The nanobody in this study covers a patch of RsfS, the bacterial ribosomal silencing factor, where several strands are bordered by loops and helical segments. Aromatic and aliphatic side chains on this surface offer room for nonpolar packing, while acidic side chains and exposed backbone offer polar partners.

The target sequence is: MQGTELQQFVIDKLEDSKAQDIVSIDVRGKSNITDCMVICTGTSNRHLMSVAHNLVDDCREAGIMPLGVEGQGISDWIIVDLGELMVHVMQEDSRRMYELEKLWS

The starting nanobody is: EVQLVESGGGLVQPGGSLRLSCAASGFTFRALLAIGWVRRAPGKGEELVAYINQIVEKTDYADSVKGRFTISADISKNTAYLQMNSLRVEDTAVYYCAKLPPGNPGRITHWGQGTLVTVSS

The two are predicted to dock like this:
Amino acid sequence: MQGTELQQFVIDKLEDSKAQDIVSIDVRGKSNITDCMVICTGTSNRHLMSVAHNLVDDCREAGIMPLGVEGQGISDWIIVDLGELMVHVMQEDSRRMYELEKLWS
Amino acid sequence: EVQLVESGGGLVQPGGSLRLSCAASGFTFRALLAIGWVRRAPGKGEELVAYINQIVEKTDYADSVKGRFTISADISKNTAYLQMNSLRVEDTAVYYCAKLPPGNPGRITHWGQGTLVTVSS
Repeated sequence: MQGTELQQFVIDKLEDSKAQDIVSIDVRGKSNITDCMVICTGTSNRHLMSVAHNLVDDCREAGIMPLGVEGQGISDWIIVDLGELMVHVMQEDSRRMYELEKLWS
Repeated sequence: EVQLVESGGGLVQPGGSLRLSCAASGFTFRALLAIGWVRRAPGKGEELVAYINQIVEKTDYADSVKGRFTISADISKNTAYLQMNSLRVEDTAVYYCAKLPPGNPGRITHWGQGTLVTVSS
């Protein structure tokens, strides 16, 4: 599973976990670290962890092995790294502060 | 096993230059998404001297080293660097490569063993 199929899979799973304000950004030719960034908002640290955990479990169940997860348990910004797709699960304040959408749009 | 291994420290005269390297292993190749250099002088606290966040394409430096030190990272070699120019006696310290999460640069999750830099006239 890759490309737009992977994007839609991830978006669907984030919606299932009630992540808010899900945005997908194509960064091919702009970023050297991934092809696409999917950004979403969680309402609390616990919600961020739940969203990230559920996504990882759903990916593994679908035969998609994440390269890594950063920020679990210690941050208001969790990254689930799928390689060609990087998922950012952020609290609202953190999302406004770092402005990934503005930087990469 | 996750490791950060520093190298490139040594003895140098004031005004000299050194380049420190930090090789990351056991992480995914993405360990360098956000990484920094911390120094510790005898009898002094820790100072985060340089930080790079590849996701937001930003670098940050302590005022004490700004304009003299440059952090960089080569993701393909899984190695970060600290170029130190115009060294001063007060730069004498053990320098540690430190893994920090992208959203919390003050919270170090992994440390290297350190490399000693001595600046002596």

Residues are numbered sequentially along each chain, without an antibody numbering scheme. At the start, all three binding loops reach the target. In CDR1, Arg30 forms a salt bridge with target Asp81. In CDR2, Ile55 and Val56 lie against target Trp77. In CDR3, Lys99 pairs with target Glu70, and Pro102 rests on target Glu70, Trp77 and Ile79.

All structures and effects come from comparing computer predictions of the complex, and none is measured. Each design adds mutations to the parent sequence, meaning the best nanobody so far.

## Design 1: V56Q, G103R

Together, V56Q in CDR2 and G103R in CDR3 are predicted to weaken binding. Gln56 keeps the valine's contacts with target Trp77 and Tyr98, and Arg103 presses on the same rings, which glycine only grazes. However, binder Pro102 leaves target Trp77, and binder Arg107 leaves target Ile74. The long side chain may gain its place at the expense of its neighbours.

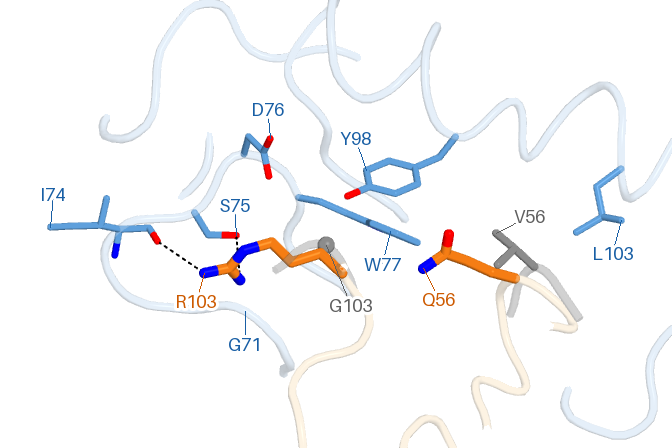
G103R and V56Q near target Trp77 and Tyr98, with old side chains in gray, new ones in orange and target residues in blue. Here and below, any dashes link polar atoms that lie close in one sampled model; only those that persist from model to model count as bonds in the text.

## Design 2: I55V, G103W

With I55V in CDR2 and G103W in CDR3, the nanobody ranks far worse. Val55 trades target Ile33 for Ile79, while Trp103 spreads over target Glu70, Gly71, Ser75 and Trp77. Binder Pro102 and Arg107 lose the same contacts as in design 1, which suggests that bulk at position 103 disturbs the seating of CDR3.

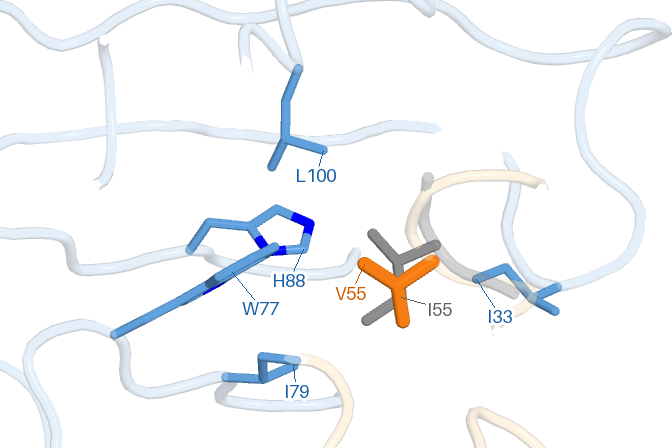
I55V beside target Ile33, Trp77 and Ile79.

## Design 3: N53V, I55W, P101M

N53V and I55W in CDR2, joined by P101M in CDR3, are predicted to diminish binding. Each new side chain touches more of the target, with Trp55 reaching target Met37, Met86 and His88. Yet the nanobody shifts, separating binder Leu33, Glu57 and Pro102 from target Ile33, Trp104 and Ile79, respectively. More packing at the mutated positions need not make a better interface overall.

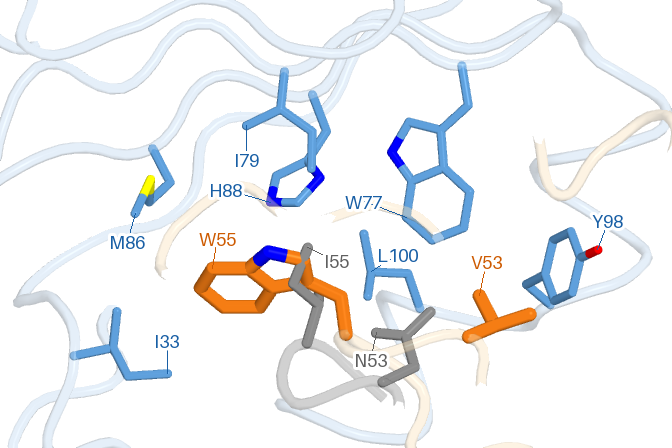
I55W and N53V among target Trp77, Met86, His88 and Tyr98.

## Design 4: T28I, E57T, R107N

This design places T28I, E57T and R107N in CDR1, CDR2 and CDR3, and it ranks worse. Ile28, like the threonine, only skims target Leu67 and Gly68, and Thr57 stays against target Trp104. The visible loss is at position 107, where asparagine may be too short to reach target Ile74 as arginine does.

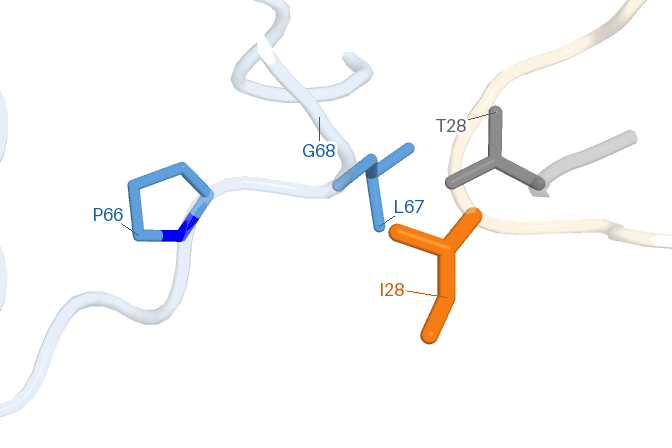
T28I next to target Pro66, Leu67 and Gly68.

## Design 5: I55V, V56I, E57L

The CDR2 mutations I55V, V56I and E57L leave predicted binding about the same. Val55 gives up target Ile33 but retains target Trp77 and its backbone hydrogen bond to target Trp104. Ile56 packs as valine does, and Leu57 adds target Leu103. Small gains and losses plausibly cancel, and the parent sequence is retained.

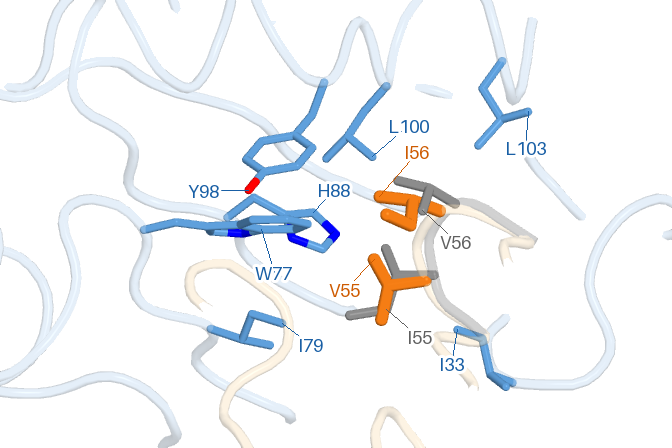
I55V and V56I with target Ile33, Trp77, Tyr98 and Leu103.

## Design 6: R30Y, I55T, V56I

Combining R30Y in CDR1 with I55T and V56I in CDR2 is predicted to weaken binding greatly. The nanobody cannot be placed reliably, so its new contacts are unknown. Tyrosine lacks the charge that pairs Arg30 with target Asp81, and threonine brings a hydroxyl where Ile55 meets target Ile33 and Trp77. Either change could contribute.

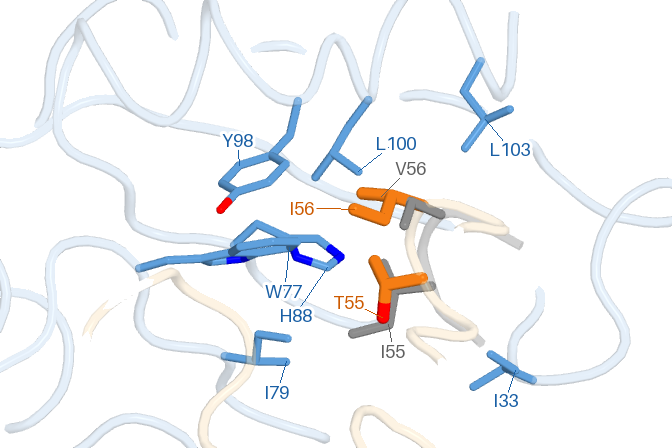
I55T and V56I near target Ile33, Trp77 and Tyr98.

## Design 7: V56Y, P101I, N104R

A nanobody carrying V56Y in CDR2 with P101I and N104R in CDR3 ranks far worse. Its position on the target is uncertain, so contacts cannot explain the result. In the parent sequence, Val56 fits against target Trp77 and Tyr98, where tyrosine might be too large, while Pro101 and Asn104 only brush target Ile74.

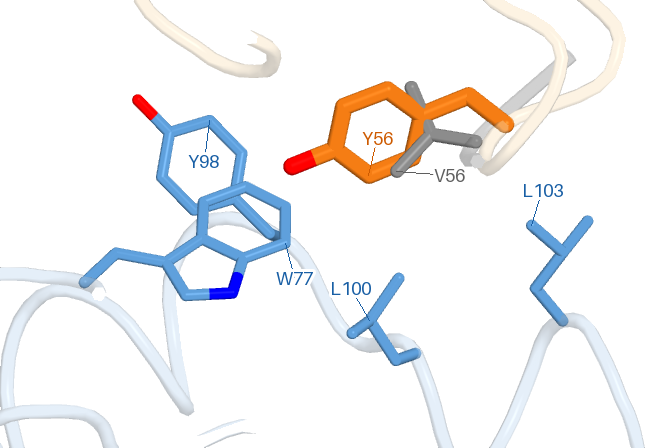
V56Y beside target Trp77, Tyr98, Leu100 and Leu103.

## Design 8: Q54F, K99R, P102F

Q54F in CDR2, with K99R and P102F in CDR3, is predicted to diminish binding sharply. No dependable arrangement of the complex emerges. In the parent sequence, Gln54 makes little contact, but Lys99 and Pro102 both engage target Glu70. Replacing a compact, rigid proline with phenylalanine may upset the loop, although its effect is not isolated here.

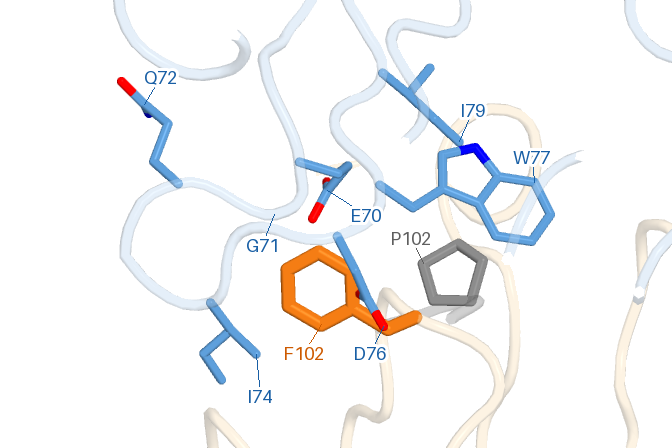
P102F near target Glu70, Trp77 and Ile79.

## Design 9: F29S, N53H, Q54S

F29S in CDR1, with N53H and Q54S in CDR2, is predicted to strengthen binding. Phe29 hardly reaches target Leu67, whereas the Ser29 hydroxyl can donate a hydrogen bond and finds a partner in target Glu70. His53 sets its ring against target Trp77, which asparagine only grazes, and Ser54 remains peripheral.

Binder Ile55 also gains target Leu100, while binder Arg107 loses target Ile74. The new hydrogen bond and ring packing are plausible sources of the gain. All three mutations are carried forward in the new parent sequence.

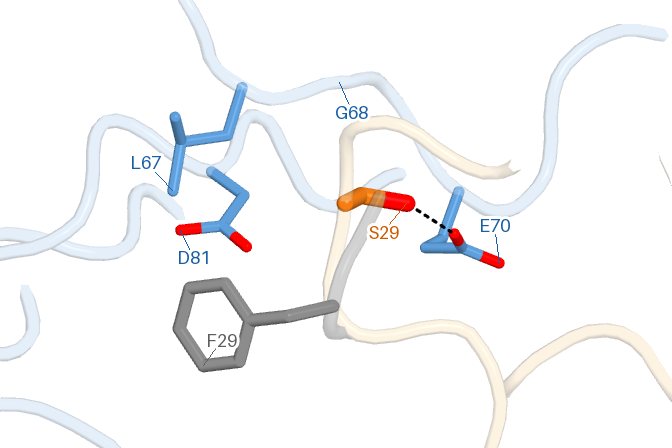
F29S near target Leu67, Glu70 and Asp81, with the old binder laid onto the new pose.

## Design 10: R30M, P102M, N104T

With R30M in CDR1 and P102M and N104T in CDR3, the design ranks far worse. Its contacts are too uncertain to interpret. In the parent sequence, Arg30 pairs with target Asp81, Pro102 covers target Glu70, Gly71, Trp77 and Ile79, and the Asn104 backbone now hydrogen-bonds to target Asp76. Methionine supplies neither arginine's charge nor proline's rigidity, which may matter here.

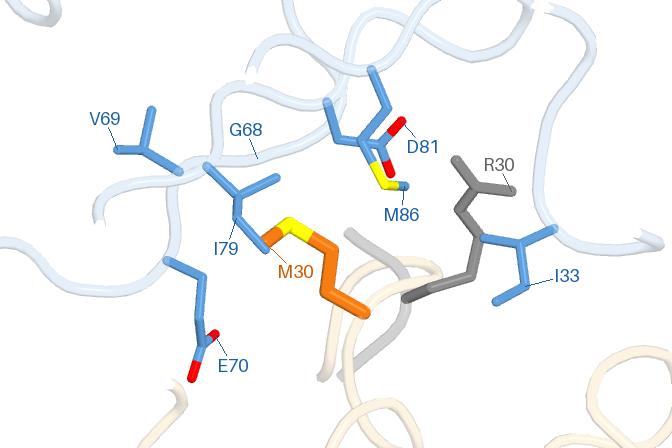
R30M beside target Ile33, Asp81 and Met86.

## Design 11: S54G, G103A

S54G in CDR2 and G103A in CDR3 are predicted to weaken binding severely. Neither original residue makes much contact, and the mutant has no reliable placement. One possible cause is loop shape: glycine at 54 adds flexibility, while alanine at 103 restricts the backbone angles that glycine allows.

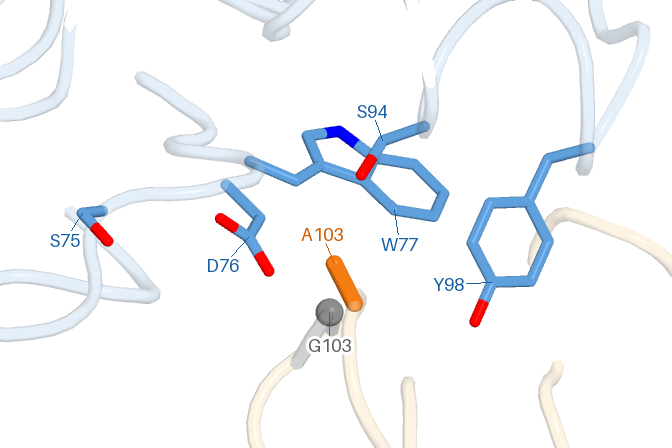
G103A near target Asp76, Trp77 and Tyr98.

## Design 12: H53M, V56I

The CDR2 pair H53M and V56I ranks far worse than the parent sequence. Met53 still touches target Trp77, and Ile56 exchanges target Tyr98 for Leu100 and Leu103. Between them, binder Ile55 gains target Met37 but loses target Trp77, Leu100 and its backbone hydrogen bond to Trp104. The cost seems to fall on this unmutated neighbour.

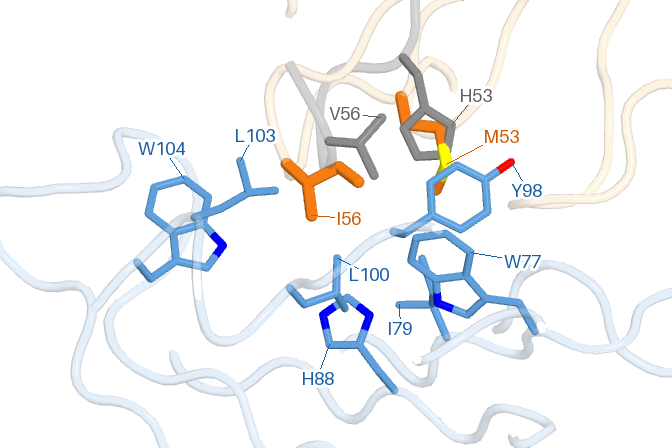
V56I and H53M among target Trp77, Tyr98, Leu100 and Trp104.

## Design 13: R30S, S54P, V56I

Introducing R30S in CDR1 with S54P and V56I in CDR2 is predicted to diminish binding greatly. The prediction does not settle on a trustworthy interface. Serine is probably too short to replace Arg30 at target Asp81 and the backbone of target Ile33 and Gly83, and proline may distort CDR2.

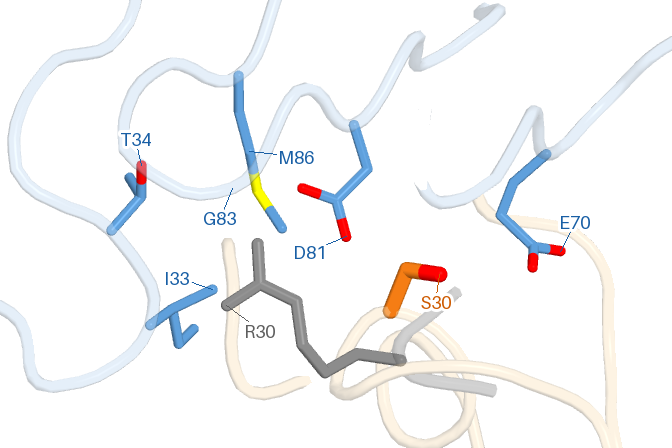
R30S near target Ile33, Asp81 and Gly83.

## Design 14: R30F, E57F

With R30F in CDR1 and E57F in CDR2, the design ranks about level with the parent sequence. Phe30 stays against target Ile33 but lacks the arginine's salt bridge and hydrogen bonds. Phe57 covers target Leu103 as well as Trp104, while binder Ile55 loses target Ile33 and Leu100. Added nonpolar packing may offset these losses, so the salt bridge appears dispensable in this combination. Neither mutation is kept.

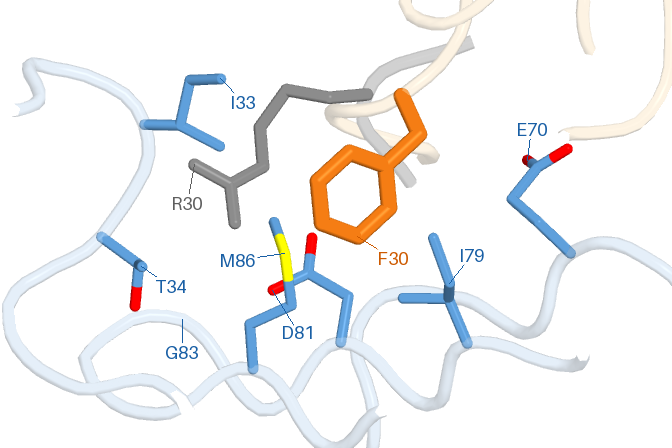
R30F beside target Ile33, Asp81 and Met86.

## Design 15: H53N, E57L, P102I

H53N and E57L in CDR2, together with P102I in CDR3, are predicted to weaken binding. Returning to Asn53 removes most of that position's contact with target Trp77, and Ile102 misses target Gly71, which proline touches. Leu57 adds target Leu103, apparently without compensating. The result is consistent with a useful role for His53, but does not isolate it.

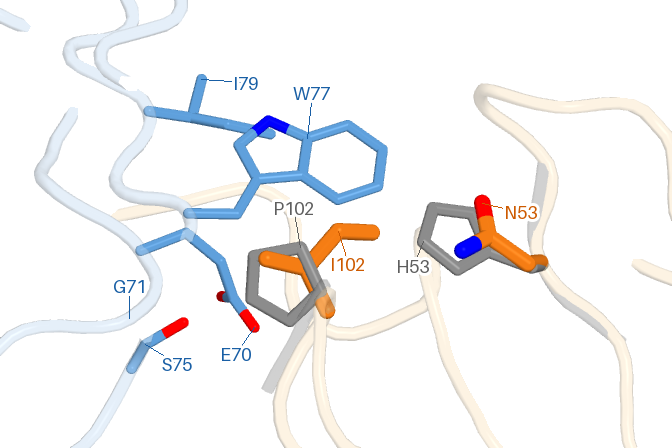
P102I and H53N with target Glu70, Gly71, Trp77 and Ile79.

## Design 16: T28H, N104K

Pairing T28H in CDR1 with N104K in CDR3 is predicted to boost binding. His28 preserves the threonine's hydrogen bond to the backbone of target Leu67, adds one to target Glu70, and lies against target Leu67, Gly68 and Glu70. Lys104 keeps the backbone hydrogen bonds to target Asp76, and its longer side chain reaches target Met97.

Binder Leu33 also gains target Glu70 and Ile79, though binder Ile55 leaves target Ile33. Each mutated position adds contacts while keeping its old ones, which may explain the gain. Both mutations enter the parent sequence.

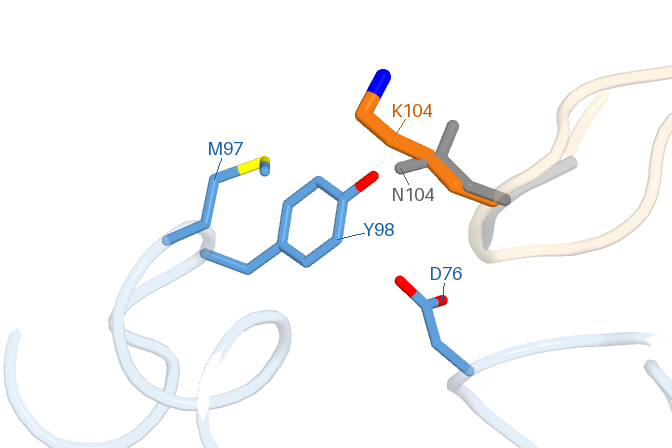
N104K next to target Asp76, Met97 and Tyr98.

## Design 17: H28Q, E57W

The combination of H28Q in CDR1 and E57W in CDR2 ranks far worse. Gln28 loses the histidine's hydrogen bonds and only skims target Pro66 and Leu67, and binder Leu33 comes away from target Glu70 and Ile79. Trp57 adds target Leu103. Although glutamine is polar, it seems a poor substitute for a ring that both packs and hydrogen-bonds.

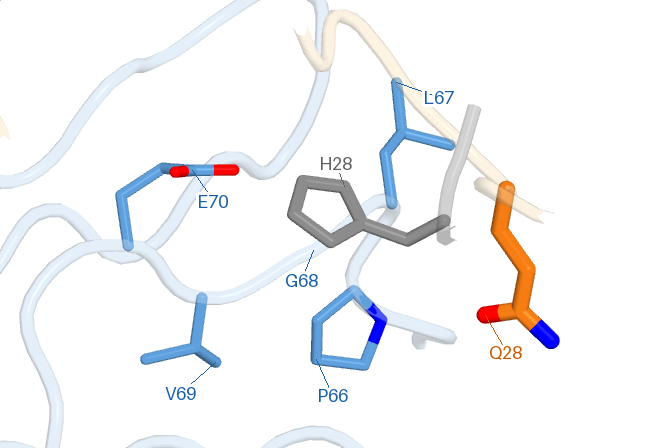
H28Q near target Leu67, Gly68 and Glu70.

## Design 18: H28T, S54Q, P102I

Restoring two starting residues through H28T and S54Q, while adding P102I in CDR3, is predicted to diminish binding substantially. Thr28 retains only a slight touch on target Leu67, Gln54 remains peripheral, and Ile102 again misses target Gly71. Binder Leu33 loses target Ile79 and binder Lys104 loses target Met97, so both CDR1 and CDR3 may share the cost.

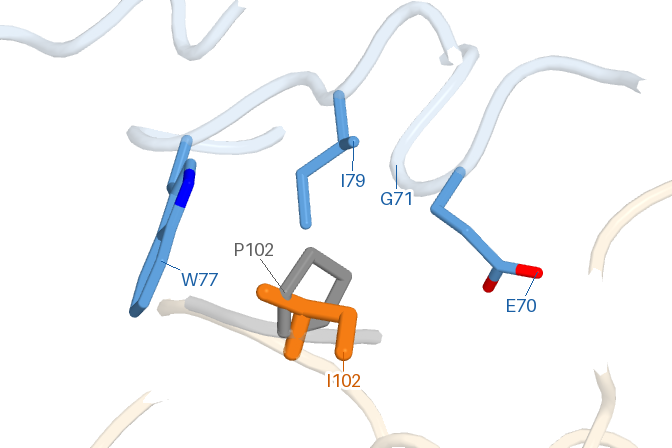
P102I beside target Glu70, Gly71, Trp77 and Ile79.

## Design 19: R30L, S54Y, K104N

With R30L, S54Y and K104N, one in each binding loop, the nanobody ranks far worse. Leu30 finds no lasting partner in place of the arginine's contacts with target Ile33, Leu67 and Asp81, and Tyr54 only brushes the surface. Asn104 holds target Asp76 through its backbone but no longer reaches target Met97. Binder Leu32 gains target Glu70 and Asp81 while binder His28 loses target Gly68 and Glu70, suggesting that CDR1 rearranges.

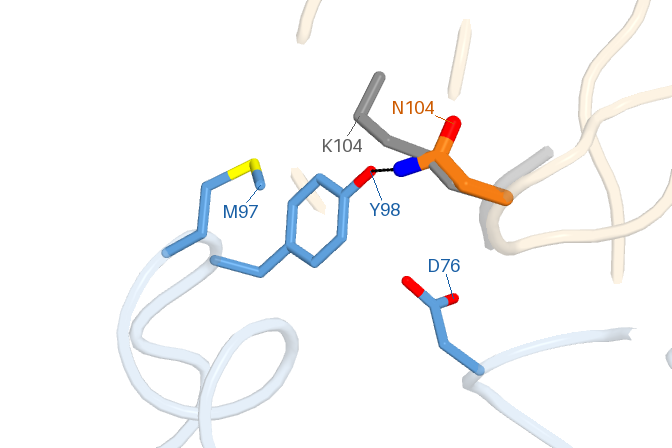
K104N next to target Asp76, Met97 and Tyr98.

## What RsfS wants from a binder

Design 16 is the best overall, carrying T28H, F29S, N53H, Q54S and N104K. It ranks far better than the starting nanobody, and its interface is predicted with confidence.

Its sequence is: EVQLVESGGGLVQPGGSLRLSCAASGFHSRALLAIGWVRRAPGKGEELVAYIHSIVEKTDYADSVKGRFTISADISKNTAYLQMNSLRVEDTAVYYCAKLPPGKPGRITHWGQGTLVTVSS

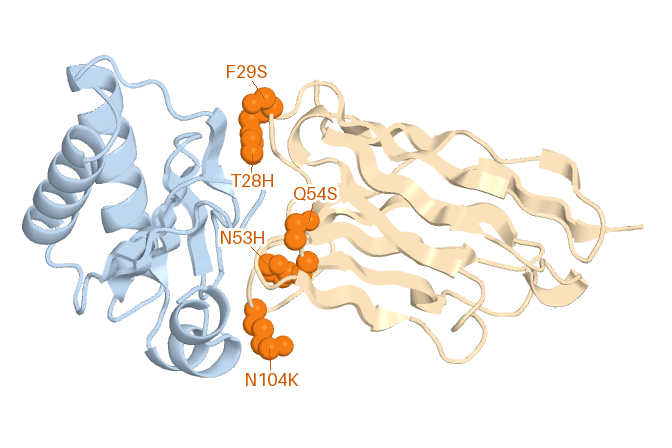
The whole final complex, with the target in pale blue, the binder in pale orange and side chains that differ from the start as orange spheres.

The predictions favor moderately sized side chains gathered around target Trp77: a histidine ring at binder position 53, branched aliphatic residues at 55 and 56, and proline at 102. These also extend the packing to target Ile79, Met86, Tyr98 and Leu100, while the backbone of binder Ile55 hydrogen-bonds to target Trp104.

Around this core, they favor hydrogen-bond donors and positive charges facing the target's acids. Binder His28 and Lys99 engage target Glu70, and binder Arg30 pairs with target Asp81. Binder Lys104 holds target Asp76 through its backbone and packs against target Met97. Serines at 29 and 54 belong to the favored combination, although neither is a main contact in the final complex. Binder position 57 touches target Trp104 with every side chain tried, and no design that changes it ranks better.

Because mutations always come in groups, the cautions about single positions are inferences. The predictions disfavor replacing binder Pro102 or His28 and adding any side chain at Gly103. They also disfavor removing Arg30, except that R30F with E57F breaks even. Above all, they favor additions that preserve the surrounding contacts over bulk that displaces them.